The target is a flavodoxin from Thermoplasmata.

Target sequence: MKKVLVVYESIHNGNTERIANLIGECLGGDVFRVGEIDKSIIQDYDVIGFGSGIYFGKHHRSLFELIDEMDRLEKKSFIFSTRTLTPQSLSHRKLKEKLMEKGAKILGEFSCKGESRMGIFKLFGGICKGRPNSDDMRRARDFAENLKKKL

Starting minibinder sequence: GVPENRPPDGETRADLEEDQRDSRESLRKVIRAYRESSPEERELRRELRRMIRGLRRLLRGIHDYLQ

Backbone model:
Amino acid sequence: MKKVLVVYESIHNGNTERIANLIGECLGGDVFRVGEIDKSIIQDYDVIGFGSGIYFGKHHRSLFELIDEMDRLEKKSFIFSTRTLTPQSLSHRKLKEKLMEKGAKILGEFSCKGESRMGIFKLFGGICKGRPNSDDMRRARDFAENLKKKL
Amino acid sequence: GVPENRPPDGETRADLEEDQRDSRESLRKVIRAYRESSPEERELRRELRRMIRGLRRLLRGIHDYLQ
């Protein structure tokens, strides 16, 4: 049985945390906020998931900082996010490239909309209100179930 | 231009059409906020202009991809 770690960062309303916990539950994995771990813990796992909200078109800097502490990360990995306006392919590009540079094999990616009231979105009372919704959570579960087949 | 590769697994035409609708609505709101702002709110106006440019660029990219 493969040992799975899910590493996430979630800033204010818990959107990415909800997705991380669901995926972790489905995969029987351990779930940690990025600030709760260091690179030494990662060596104990066969598969590592990385997820956060999307800020300035890419994942939260804390994920990049953790990955930069490693010379190599030759493990199966997956990527997830909650996002507002930037499509998944653009939102995930930088993290995917960094992980592949470290030697990771990307098994899959997941993204859904997440409500945000940060920055200029406050002027509109928020954006992506009510997201992740039940359909988003179902899609995250489907992603994790499919990922099981690739472990 | 039009991306050569398809979006990652789990990103559908319906997802991109939703992004397009949300971006269009956001662009309308940002333009309105700019028109309603005071000229003396220079930092806000700079951010609003930056966002207008970004949203227009994003919408162009999504449109090209969906063609």

All structures and outcomes here are predicted by computation, and none is measured at the bench.

## Trial 1: Pro8

What comes of changing proline 8 to isoleucine, at a binder loop position with no steady hold on the target?

The variant comes out far behind in the prediction, so the start remains the incumbent, the best design so far. No reliable binding arrangement emerges. Proline's rigid ring may help shape the loop.

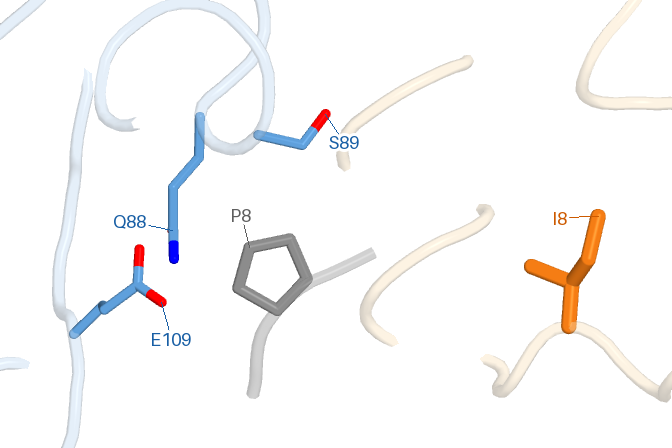
Proline 8 to isoleucine is overlaid on the incumbent's pose, with the old side chain gray, the new one orange, and target Gln88, Ser89 and Glu109 blue. Each close-up shows one of several predicted models, with close polar atoms joined by dashes; the discussion ignores those that don't recur across predictions.

## Trial 2: Asp15

How does aspartate 15 to glutamate fare, given that this residue in the binder's first helix makes no consistent target contact?

The calculation strongly disfavors it and cannot place the binder with confidence. The replacement keeps the charge and adds only a methylene group, and the contacts do not explain the loss.

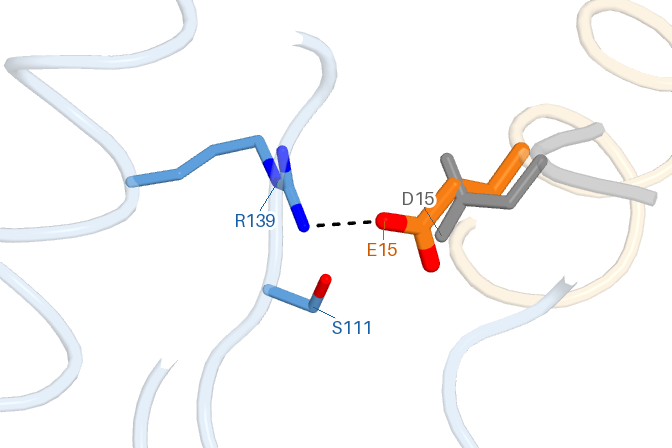
Aspartate 15 to glutamate is shown with target Ser111 and Arg139.

## Trial 3: Leu58

In the binder's second helix, Leu58 rests against target Leu85. What does leucine 58 to methionine do?

It comes out behind, with an uncertain pose. Methionine is also hydrophobic, but its flexible, unbranched chain may fit Leu85 less snugly.

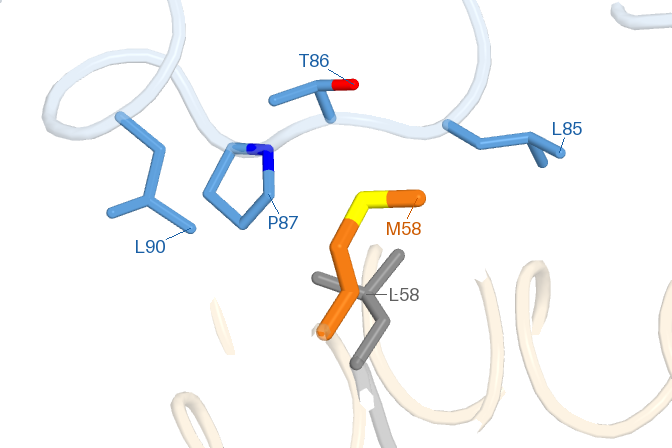
Leucine 58 to methionine appears with target Leu85, Thr86, Pro87 and Leu90.

## Trial 4: Pro8

What about proline 8 to glutamine, a polar side chain where the binder's proline has no regular target partner?

This replacement is disfavored, and its contacts cannot be reliably assigned. Since polar and hydrophobic replacements both trail, proline's restraint on the backbone may be what matters.

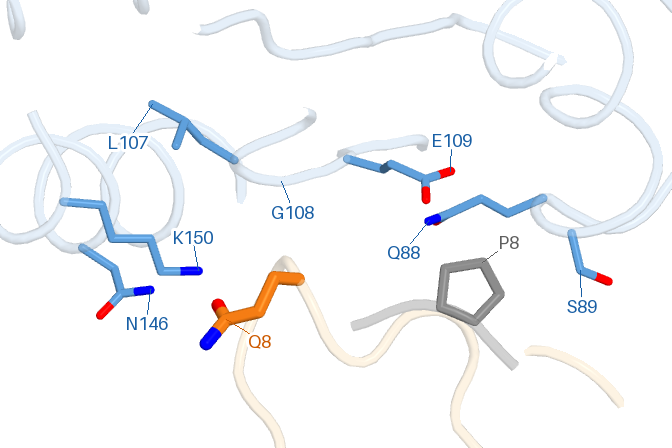
Proline 8 to glutamine is overlaid on the incumbent's pose, with target residues including Gln88, Glu109 and Asn146.

## Trial 5: Asp19

From the binder's first helix, Asp19 forms salt bridges with target Arg83 and Lys113. How does aspartate 19 to tyrosine compare?

The prediction puts it far behind and yields no dependable complex. A neutral aromatic ring cannot make those salt bridges, which probably accounts for the drop.

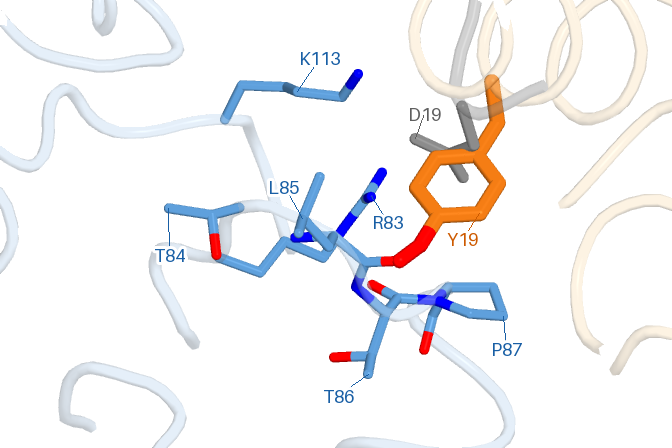
Aspartate 19 to tyrosine is drawn with target residues including Arg83, Pro87 and Lys113.

## Trial 6: Glu18

Next door on the binder, Glu18 makes a salt bridge with target Arg131. What is the effect of glutamate 18 to glutamine?

It is heavily disfavored, leaving the binder's placement in doubt. Glutamine has nearly the same shape but no charge, which suggests that attraction to Arg131 is important.

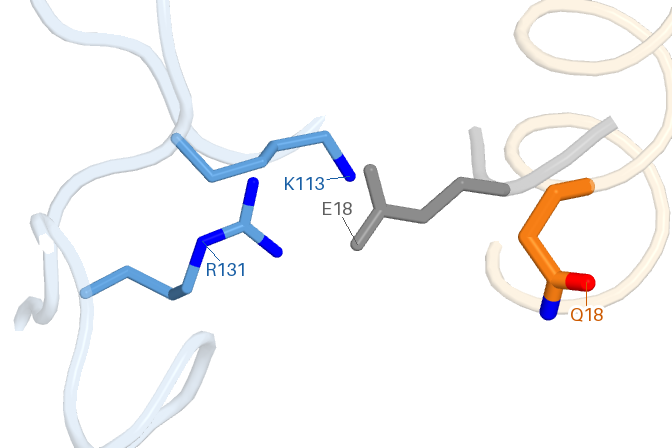
Glutamate 18 to glutamine is shown with target Lys113 and Arg131.

## Trial 7: Gly10

Does glycine 10 to threonine matter, at a binder loop position lacking a stable target contact?

Yes, it comes out far behind, without a convincing pose. The loop may need a backbone conformation that is easy for glycine and awkward for branched threonine.

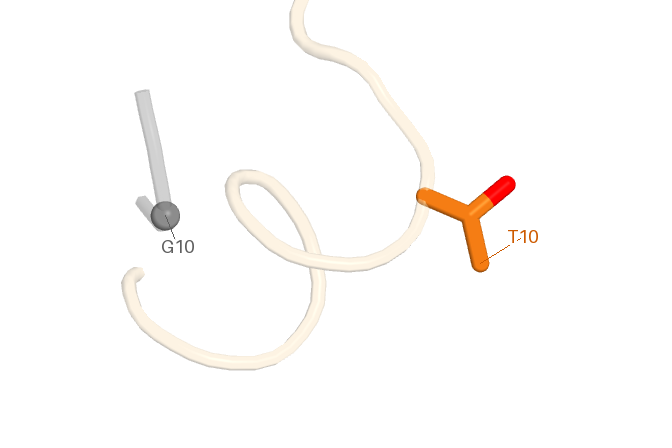
Glycine 10 to threonine is overlaid on the incumbent's pose, with no target residue near enough to draw.

## Trial 8: Leu58

How does leucine 58 to tyrosine do where the binder meets target Leu85?

The calculation disfavors it by a wide margin, and no trustworthy interface remains. The large, hydroxyl-tipped ring may be too bulky for the space leucine occupies.

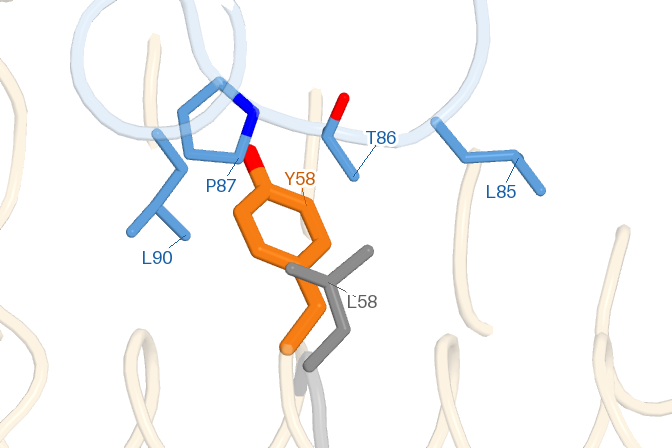
Leucine 58 to tyrosine appears with target Leu85, Thr86, Pro87 and Leu90.

## Trial 9: Val30

Val30, in the binder's first helix, lies against target Phe124. What follows from valine 30 to leucine?

The variant falls behind in the prediction, its docking unresolved. Leucine generally suits helices, but its longer reach may crowd the phenylalanine ring.

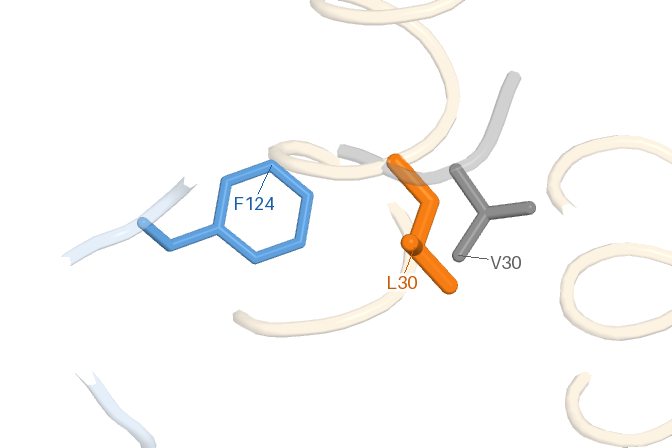
Valine 30 to leucine is drawn with target Phe124.

## Trial 10: Glu11

The binder's loop residue Glu11 leans on target Gln88 and hydrogen-bonds to the backbone of Gln88 and Ser89. How does glutamate 11 to valine fare?

It is disfavored, and the modelled pose is unreliable. Valine's side chain cannot form hydrogen bonds, so the loop probably loses an anchor.

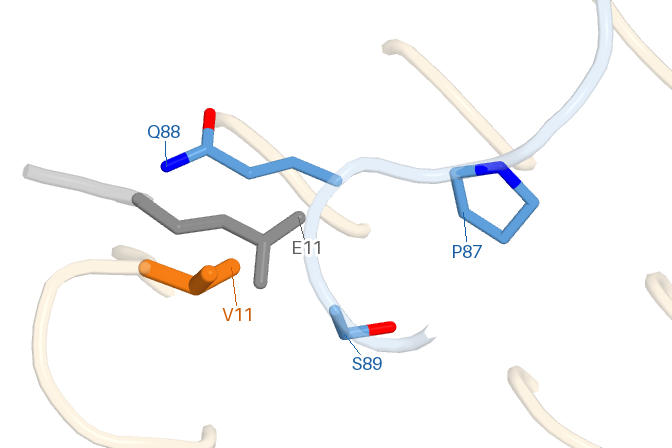
Glutamate 11 to valine is shown with target Pro87, Gln88 and Ser89.

## Trial 11: Leu58

What happens when leucine 58 to valine shortens the binder side chain touching target Leu85?

This variant comes out behind, with no clear placement. Valine may fall short of Leu85. Together with methionine and tyrosine, it suggests that this spot prefers leucine's particular size and shape.

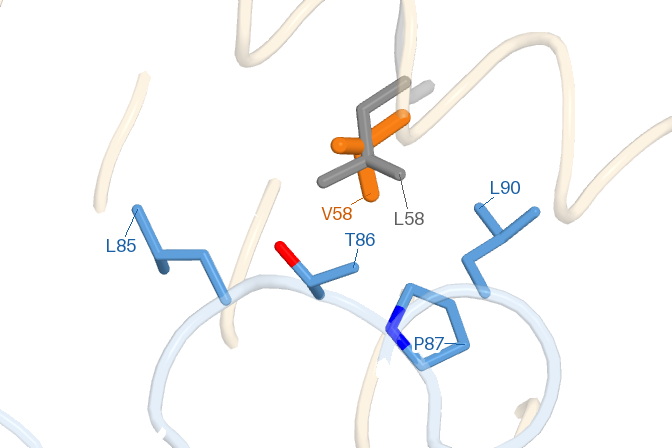
Leucine 58 to valine appears with target Leu85, Thr86, Pro87 and Leu90.

## Trial 12: Leu16

Leu16, in the binder's first helix, sits against target Pro87. What does leucine 16 to valine do?

It comes out ahead in the prediction and becomes the incumbent. Val16 has no persistent target contact in this model, while binder Arg6 now lies against target Arg139. The smaller side chain may let its neighbors settle closer, though the contacts give no clear explanation.

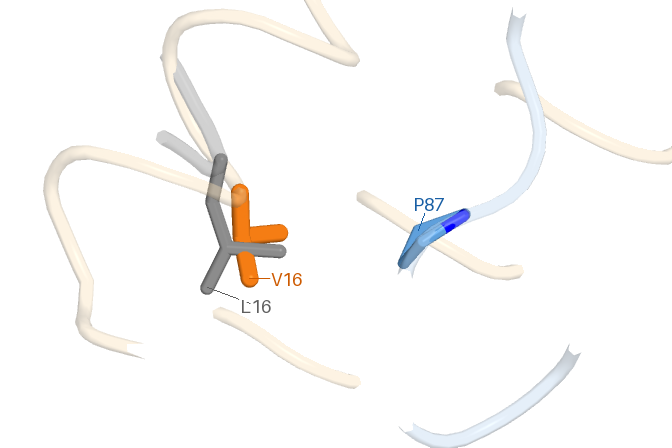
Leucine 16 to valine is drawn with target Pro87.

## Trial 13: Asp19

In the incumbent, Asp19 pairs with target Arg83 and Lys113 and also touches Pro87. How does aspartate 19 to tryptophan compare?

The calculation strongly disfavors it and finds no secure pose. As with tyrosine, lost charge and added bulk are both plausible causes.

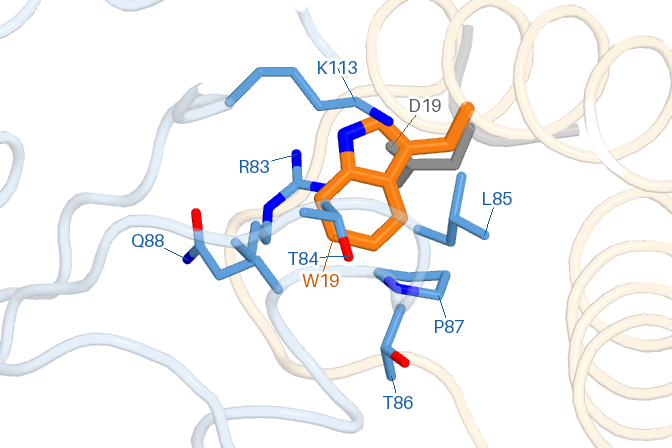
Aspartate 19 to tryptophan is overlaid on the incumbent's pose, with target residues including Arg83, Pro87 and Lys113.

## Trial 14: Glu18

What about glutamate 18 to valine, at the binder's salt bridge to target Arg131?

It lands far behind the incumbent, with an interface too uncertain to describe. Valine and glutamine both remove the negative charge, again pointing to the salt bridge as the likely loss.

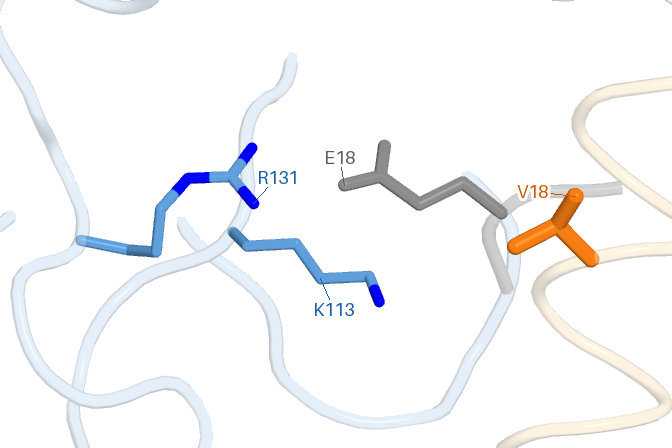
Glutamate 18 to valine is shown with target Lys113 and Arg131.

## Trial 15: Gly61

Gly61, in the binder's second helix, has no lasting contact with the target. What is the effect of glycine 61 to glutamate?

The replacement is favored by the calculation and joins Val16 in the incumbent. Glu61 only grazes target Leu90, so direct contact explains little. Glutamate may instead steady the helix, since it adopts that shape more readily than glycine.

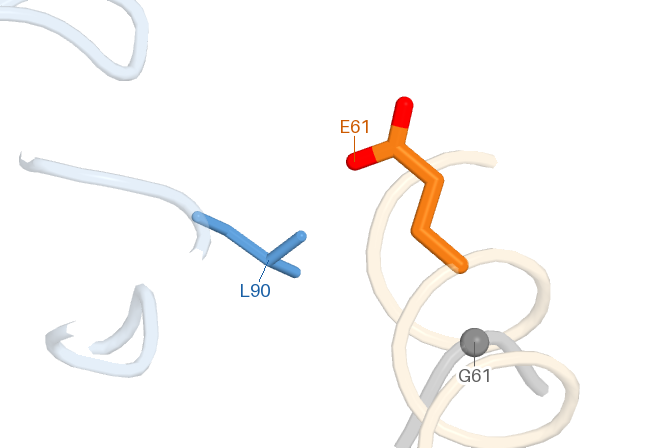
Glycine 61 to glutamate appears with target Leu90.

## Trial 16: Gly54

Gly54, in the same binder helix, also lacks a consistent target partner. How does glycine 54 to phenylalanine fare?

It comes out far ahead and is kept. The new ring rests on target Phe56 and Gly57, and binder Arg50 and Met51 also gain contact with Phe56. Phenylalanine probably fills a gap beside this target loop, burying hydrophobic surface, and may also firm up the helix.

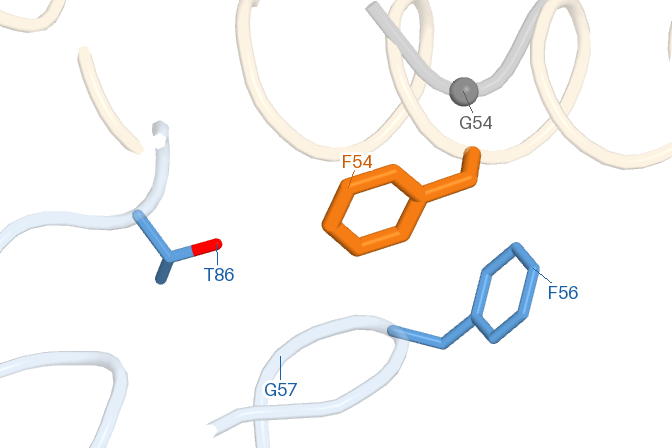
Glycine 54 to phenylalanine is drawn with target Phe56, Gly57 and Thr86.

## The overall best

Which design leads the series?

The one combining leucine 16 to valine, glycine 61 to glutamate and glycine 54 to phenylalanine comes out far ahead of the start, with a confidently predicted interface.

Its sequence is: GVPENRPPDGETRADVEEDQRDSRESLRKVIRAYRESSPEERELRRELRRMIRFLRRLLREIHDYLQ

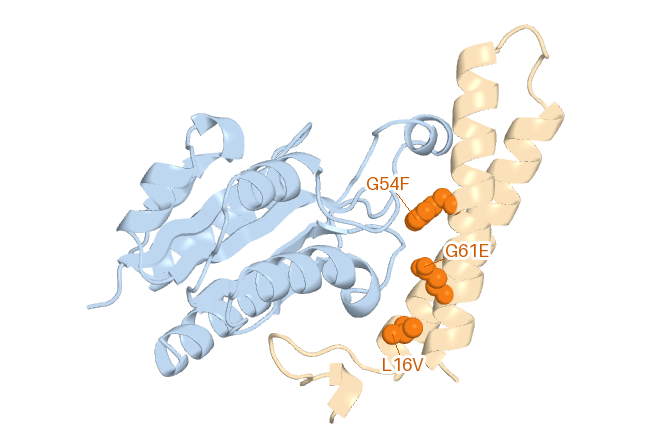
The whole final complex shows the target in pale blue and the binder in pale orange, with Val16, Phe54 and Glu61 as orange spheres.

## What the target wants

Which side chains do the predictions favor?

They favor acidic binder residues facing the target's basic ones. In the final model, Asp19 pairs with target Arg83 and Lys113, Asp22 with Lys113, and Glu61 with Arg93. Binder Glu18 is also preferred over both neutral replacements, although its bridge to target Arg131 is not among the final contacts. Glu11 ties the binder's loop to target Gln88 and Ser89 through hydrogen bonds.

They also favor well-fitted hydrophobic side chains on the binder: aromatic Phe54 against target Phe56 and Gly57, Leu58 against Leu85 and Thr86, Val30 against Phe124, and compact Val16, which touches Pro87 in the final model. Binder Leu48 and Met51 cover target Ile120, though no trial tests them.

What do the predictions suggest avoiding?

On the binder, they disfavor neutral replacements for the acids at positions 11, 18 and 19, lengthening Asp15 or Val30, and reshaping Leu58. They also disfavor replacing Pro8 or Gly10, so a residue without steady contacts is not necessarily free to change. Glycine appears worth keeping in the loop, whereas at positions 54 and 61 in the second helix the predictions favor a full side chain.